# Side-chain swaps in a minibinder for a DUF3509 protein

The target is a DUF3509 domain-containing protein from Methylobacterium. Its binding site spans a strand, the neighbouring loops and parts of two helices.

Target sequence: MSGQAPRRLPPLAALDHAARLLAEHGFNVVARNERGDSLYLQREGCAFALRLSNHARTTKQRQRRTDVLASLVVRDARSSEQVAALVAGTLRDFDLARGRREAQASGAASDSGAASRK

Starting binder, 66 residues: VRRIEVEYFEGNTTWYAISEDIRVAYQRVLGLVYVYEADGDEPLETREVSAEALQRFLLAVRRRVA

Modelled complex:
Amino acid sequence: MSGQAPRRLPPLAALDHAARLLAEHGFNVVARNERGDSLYLQREGCAFALRLSNHARTTKQRQRRTDVLASLVVRDARSSEQVAALVAGTLRDFDLARGRREAQASGAASDSGAASRK
Amino acid sequence: VRRIEVEYFEGNTTWYAISEDIRVAYQRVLGLVYVYEADGDEPLETREVSAEALQRFLLAVRRRVA
């Protein structure tokens, strides 16, 4: 400890730590962007992805990839504890989004004519 | 309108549409907001904002860009 708050973690170290925590919850990296600073992770048997990056998606990028249920952006975490808290919240958000998608799919199946375009 | 509603939740981030051109991301864990252009992936502004001050901040951003 010092009397000052620590500076933010190096960007790649923070991403690596987040990826290790996600792996403990069954998410494994299945793809990277060309620069290597956006990771796409999936659990076994789940078609939906979690994005991990040091930059946000644009609105168009988000709208193109509806299989990405959560996008965790880590820019300014200052400790491994903050990274862990971000990961925990993102896991919760991913599961909630997955539940909503599954509920929509169930409703869409019963209302086939209107819902088939989704 | 006195309150800006959440556009969507994603990845421990709450997103707010301010205008056609401006959106704001809030990360409660860090107490940070990021102001983005709608088509941008790098923030125009990063600010420490408490949950209690968030709506005041969002309304101020909207007034600036109106």

None of these binders has been made or assayed, so every structure and outcome here is computed. Each design carries one swap in the binder and is compared with the incumbent, the best design so far.

## The fourth strand and the loop beyond it

Binder Leu32, in the fourth strand, rests against target Asp76. Does p.Leu32Arg weaken the interaction?

Yes, it is predicted to weaken it greatly. No reliable bound arrangement emerges, so contacts cannot explain the loss. Placing a positive charge near an aspartate does not guarantee a useful salt bridge.

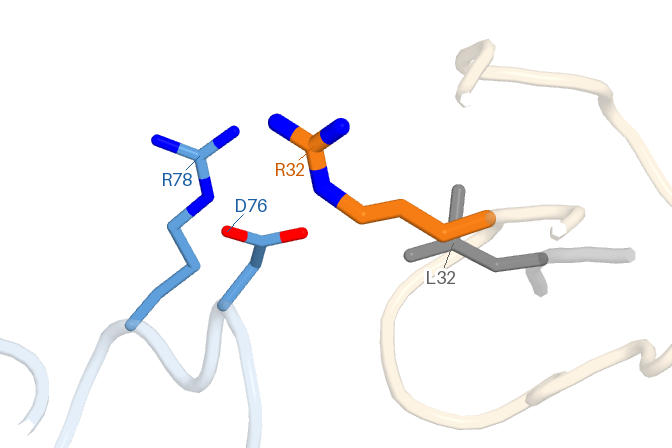
The p.Leu32Arg swap, with the old side chain gray, the new one orange, and target Asp76 and Arg78 blue. Each close-up shows one of several predicted models, with close polar atoms joined by dashes; the text counts only contacts that most of the models share.

Binder Asp41, in a loop, grazes target His55, Ala56 and Thr58. Is p.Asp41Glu better, worse or the same for binding?

About the same in the prediction, so the incumbent stays. Glutamate forms a salt bridge with target Arg35, leans on His55, and hydrogen-bonds to Gln61 and, backbone to backbone, to Ala56. Why these contacts bring no clear gain is unexplained.

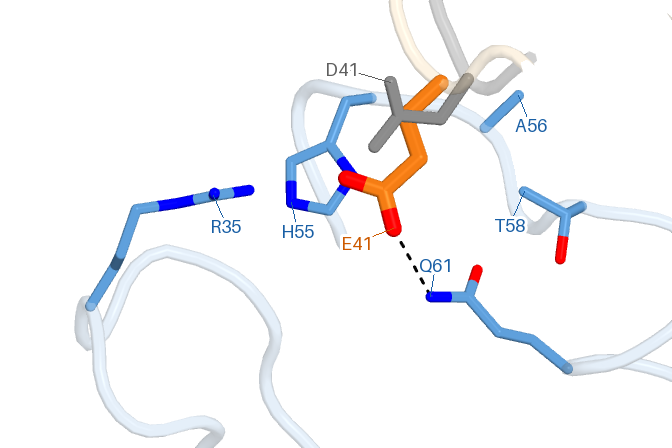
The p.Asp41Glu swap beside target Arg35, His55, Ala56, Thr58 and Gln61.

Back where binder Leu32 meets target Asp76, is complex formation favoured or disfavoured by p.Leu32His?

Strongly disfavoured, by computation, and the complex cannot be modelled with confidence. Since histidine and arginine both fare badly, this position may need leucine's nonpolar shape.

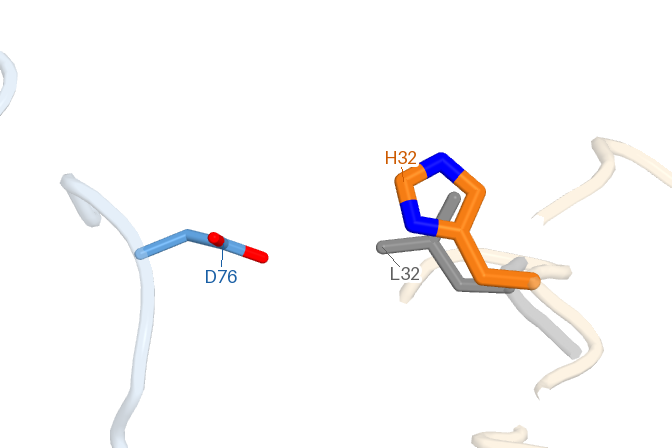
The p.Leu32His swap beside target Asp76.

## The first strand and the loops facing the helices

Binder Glu7, in the first strand, only brushes target Arg62. How does p.Glu7Ala bind compared with the incumbent?

It is predicted to bind more tightly and becomes the incumbent. Alanine has no lasting target contact. However, binder Glu10 gains a salt bridge to target Arg62 as binder Tyr8 loses its hydrogen bond there, and binder Asp41 gains a backbone hydrogen bond with target Ala56. Removing one carboxylate may free the arginine to pair with a better-placed one.

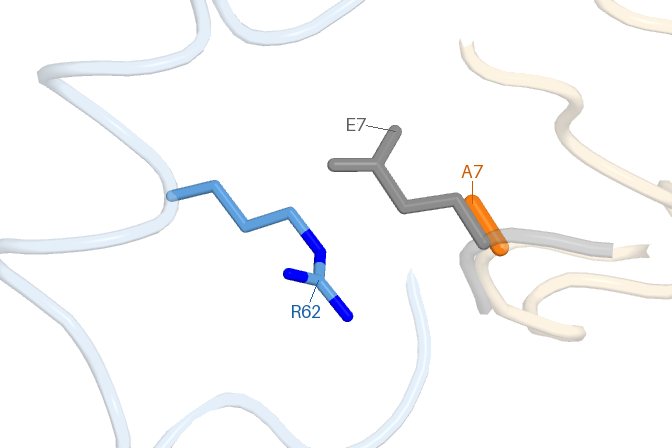
The p.Glu7Ala swap near target Arg62.

Binder Val29, in a loop, sits against Ala85 and Leu86 of a target helix. Does p.Val29Tyr leave binding better or worse?

Far worse, in the model. Tyrosine contacts target Leu86 and Gly89 and hydrogen-bonds to Arg92. Meanwhile, binder Glu10 loses its bridge to target Arg62, and binder Gly11 its backbone hydrogen bonds to target Thr90 and Asp93. The large ring probably displaces the neighbouring loop.

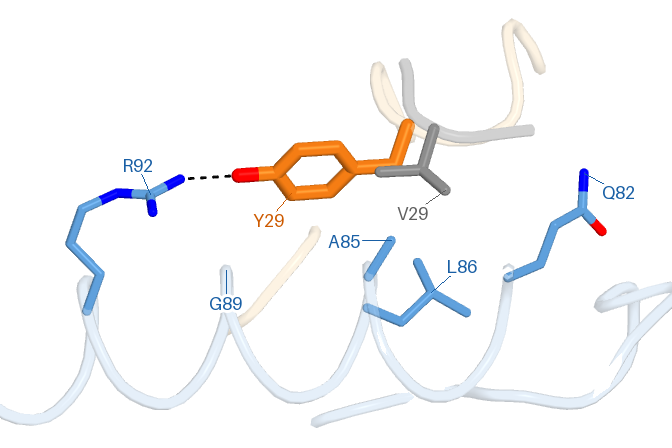
The p.Val29Tyr swap with target Ala85, Leu86, Gly89 and Arg92.

Binder Tyr8, in the first strand, lies against target Arg62. Is p.Tyr8Arg a gain-of-affinity swap?

No, predicted affinity drops sharply, and the binder has no dependable placement. An aromatic ring is a good partner for arginine, whereas a second positive charge would plausibly repel it.

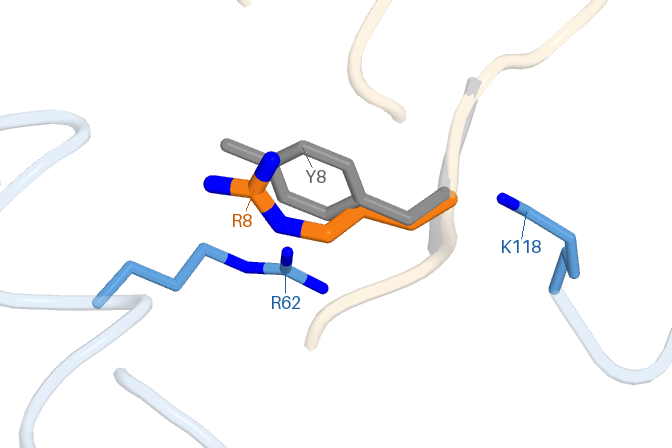
The p.Tyr8Arg design laid onto the incumbent's pose, with target Arg62 and Lys118.

Binder Asp39, in a loop, makes only glancing contact with target Thr58. Does p.Asp39Leu weaken the interaction?

Yes, the modelled interaction weakens. Leucine touches Thr58 just as lightly, so the contacts offer no explanation. Perhaps a greasy side chain is poorly suited to a spot where the target cannot bury it.

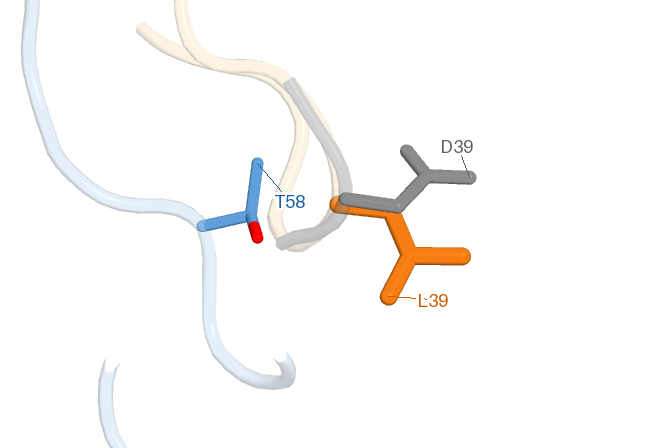
The p.Asp39Leu swap near target Thr58.

The backbone of binder Gly11, in a loop, hydrogen-bonds to target Thr90 and Asp93. Is p.Gly11Ile better, worse or the same for binding?

Much worse, according to the prediction, with no trustworthy bound structure. Glycine allows close approach and unusual backbone angles, and a branched side chain may prevent either.

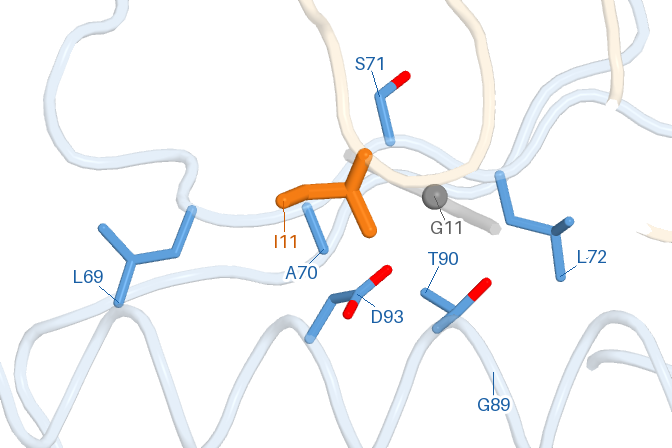
The p.Gly11Ile swap among target Leu72, Gly89, Thr90 and Asp93.

## The loops across the binding face

In the incumbent, binder Asp41 now shares a backbone hydrogen bond with target Ala56. Is complex formation favoured or disfavoured by p.Asp41Glu here?

Favoured, by computation, and the swap is carried forward. Glutamate keeps that bond and adds one to target Gln61, probably through its longer reach. The same swap is neutral in the starting binder, so its value appears to depend on binder Ala7.

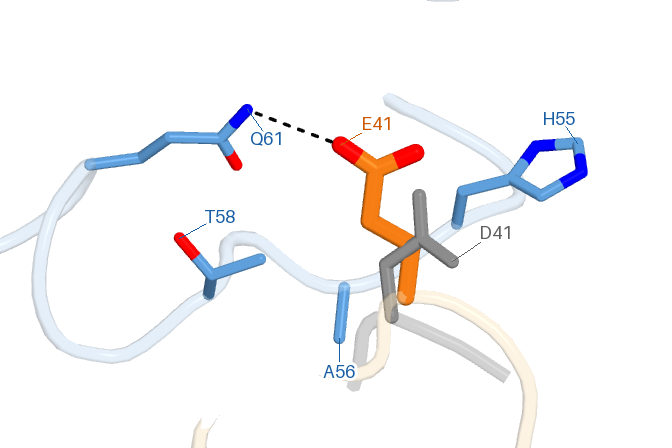
The p.Asp41Glu swap with target His55, Ala56, Thr58 and Gln61.

Binder Val29 now nestles against target Gln82, Ala85 and Leu86. How does p.Val29Phe bind compared with the incumbent?

It is predicted to bind far more weakly. Of those partners, phenylalanine keeps only Ala85. Binder Glu10 loses its bridge to target Arg62, binder Asn12 its hydrogen bond to target Ala85, and binder Leu30 its contact with target Ala77. Taken with tyrosine, this suggests that an aromatic ring is too bulky here.

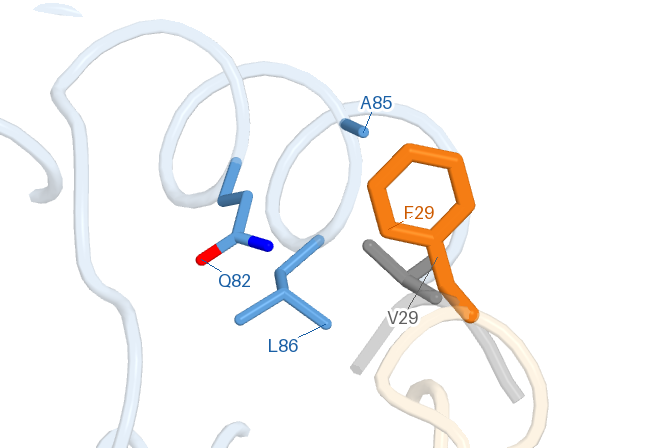
The p.Val29Phe swap with target Gln82, Ala85 and Leu86.

Binder Glu41 hydrogen-bonds to target Gln61 and the Ala56 backbone. Does p.Glu41Trp leave binding better or worse?

Far worse, in the model, and the binder's position becomes uncertain. A large, rigid indole probably cannot fit where the flexible, polar glutamate does.

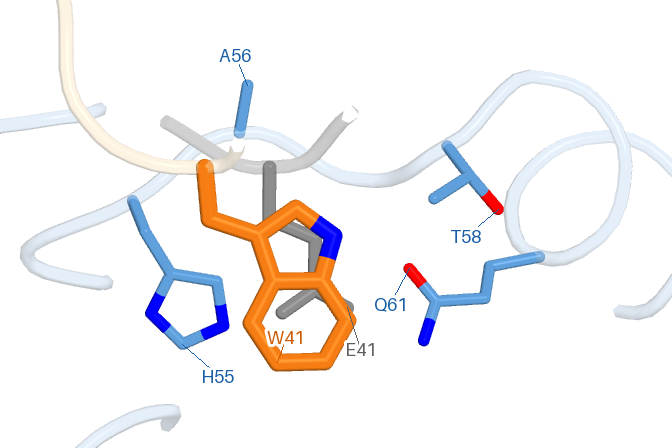
The p.Glu41Trp swap beside target His55, Ala56, Thr58 and Gln61.

Binder Asn12, in a loop, hydrogen-bonds to the target Ala85 backbone, touches Leu86 and Gly89, and bonds to Asp93 through its own backbone. Is p.Asn12Tyr a gain-of-affinity swap?

No, predicted affinity is about unchanged, and the incumbent stays. Tyrosine rests on Ala85 instead of bonding to it and keeps the other contacts, so packing may offset the lost bond.

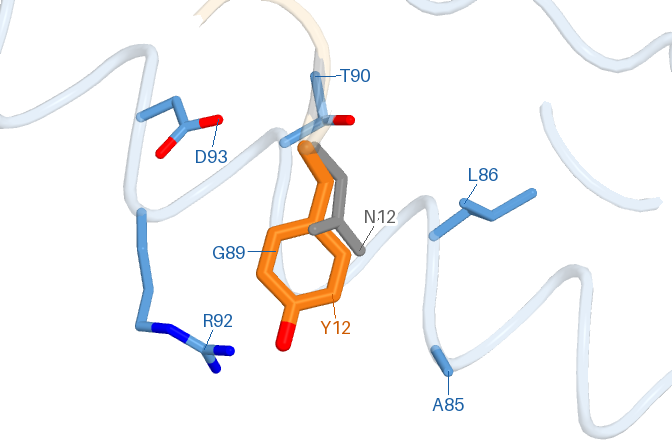
The p.Asn12Tyr swap with target Ala85, Leu86, Gly89 and Asp93.

Binder Asp39 still just skims target Thr58. Does p.Asp39Glu weaken the interaction?

No, the computed interaction is essentially unaffected, and aspartate stays. Glutamate hydrogen-bonds to target Thr58 and the Lys60 backbone and lies against Thr59 and Lys60, without evident benefit. Given the leucine result, keeping an acidic or polar group may matter more than adding contacts.

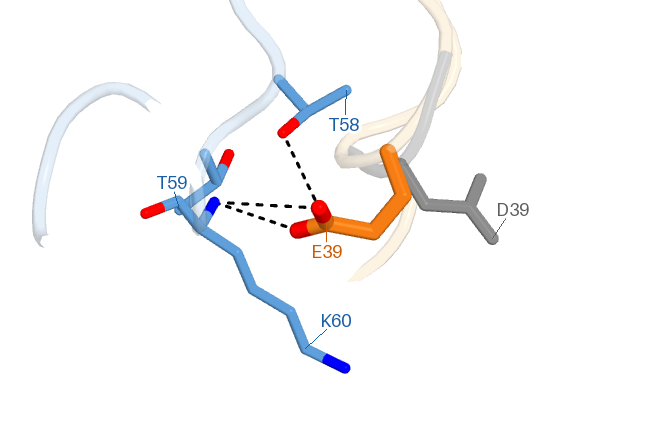
The p.Asp39Glu swap near target Thr58, Thr59 and Lys60.

Binder Asn12 spans the target helix from Ala85 to Asp93. Is p.Asn12Val better, worse or the same for binding?

Much worse, by prediction. Valine still touches target Leu86 and Gly89 but loses the bonds to Ala85 and Asp93, while binder Gly11 loses its bond to target Thr90. Unlike asparagine and tyrosine, valine branches right beside the backbone, which may distort this loop.

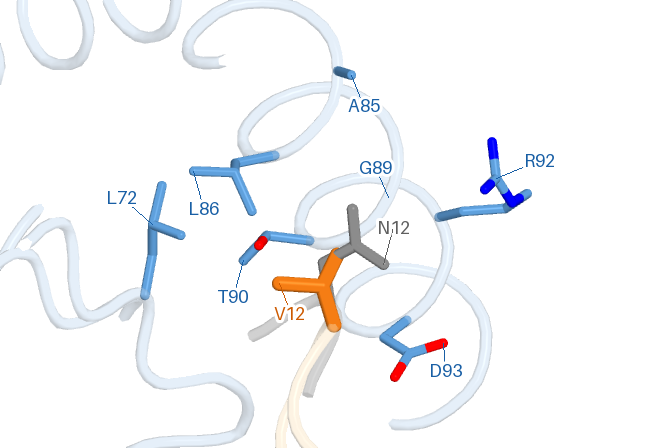
The p.Asn12Val swap with target Ala85, Leu86, Gly89, Thr90 and Asp93.

## Around target Arg57, Arg62 and His55

Binder Glu10, in the first strand, forms salt bridges with target Arg57 and Arg62 and touches Ala70 and Ser71. Is complex formation favoured or disfavoured by p.Glu10Asp?

Neither, as modelled, so glutamate stays. The shorter aspartate loses the Arg62 bridge but keeps the other contacts. A new hydrogen bond to the target Ser71 backbone may compensate.

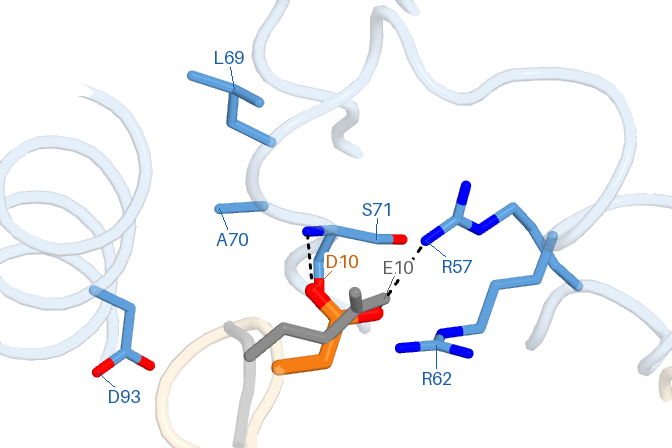
The p.Glu10Asp swap among target Arg57, Arg62, Ala70 and Ser71.

Binder Phe9, in the same strand, has no persistent target contact. How does p.Phe9Val bind compared with the incumbent?

It is predicted to bind more tightly and takes over as incumbent. Valine merely grazes target Asp93, but binder Glu10 now also presses against target Arg62. The benefit is probably indirect: valine suits strands and may help this one settle against the target.

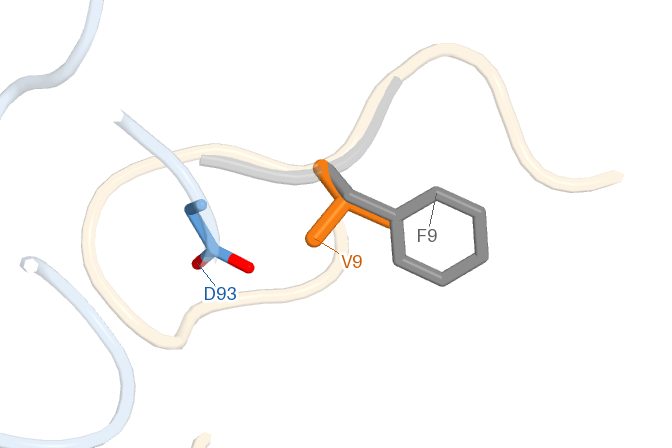
The p.Phe9Val swap near target Asp93.

Binder Glu41 now rests on target His55 and Ala56, with hydrogen bonds to Gln61 and the Ala56 backbone. Does p.Glu41Tyr leave binding better or worse?

Far worse, in the prediction. Tyrosine retains only the His55 contact. Binder Glu42 gains a hydrogen bond to that histidine, but binder Glu10 and Leu30 lose their packing against target Arg62 and Asp76, respectively. As with tryptophan, aromatic bulk seems to unseat the binder.

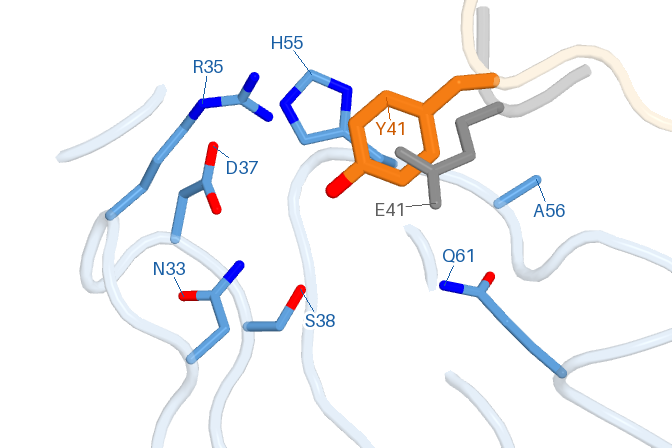
The p.Glu41Tyr swap with target Arg35, His55, Ala56 and Gln61.

## The whole interface

The best design is p.Glu7Ala/p.Phe9Val/p.Asp41Glu, which is predicted to bind far better than the starting binder.

Final sequence: VRRIEVAYVEGNTTWYAISEDIRVAYQRVLGLVYVYEADGEEPLETREVSAEALQRFLLAVRRRVA

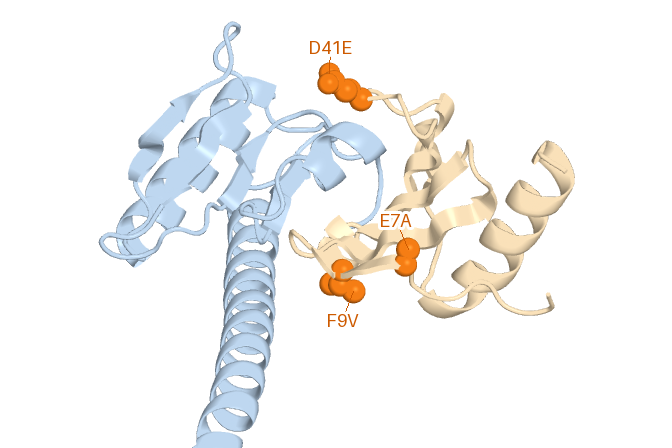
The final complex, with the target pale blue, the binder pale orange, and side chains that differ from the start as orange spheres.

In the binder's first strand, the predictions favour aromatic Tyr8 against target Arg62 and an acid at position 10 to pair with target Arg57. Small nonpolar residues, Ala7 and Val9, help despite making little contact themselves.

Against the target helix bearing Ala85 and Asp93, they favour binder Gly11 and either asparagine or tyrosine at position 12, preserving the loop's backbone hydrogen bonds. Aliphatic binder Val29 and Leu30 supply the packing, while nearby binder Leu32 and Tyr34 cover target Asp76.

Beside target Ala56 and Gln61, they favour binder Glu41, at least alongside Ala7, and either acid at binder position 39.

The binder swaps they disfavour are aromatic rings at 29 or 41, isoleucine at 11, valine at 12, arginine at 8, arginine or histidine at 32, and leucine at 39. Extra contacts at one position do not ensure better predicted binding, especially when hydrogen bonds or packing are lost elsewhere.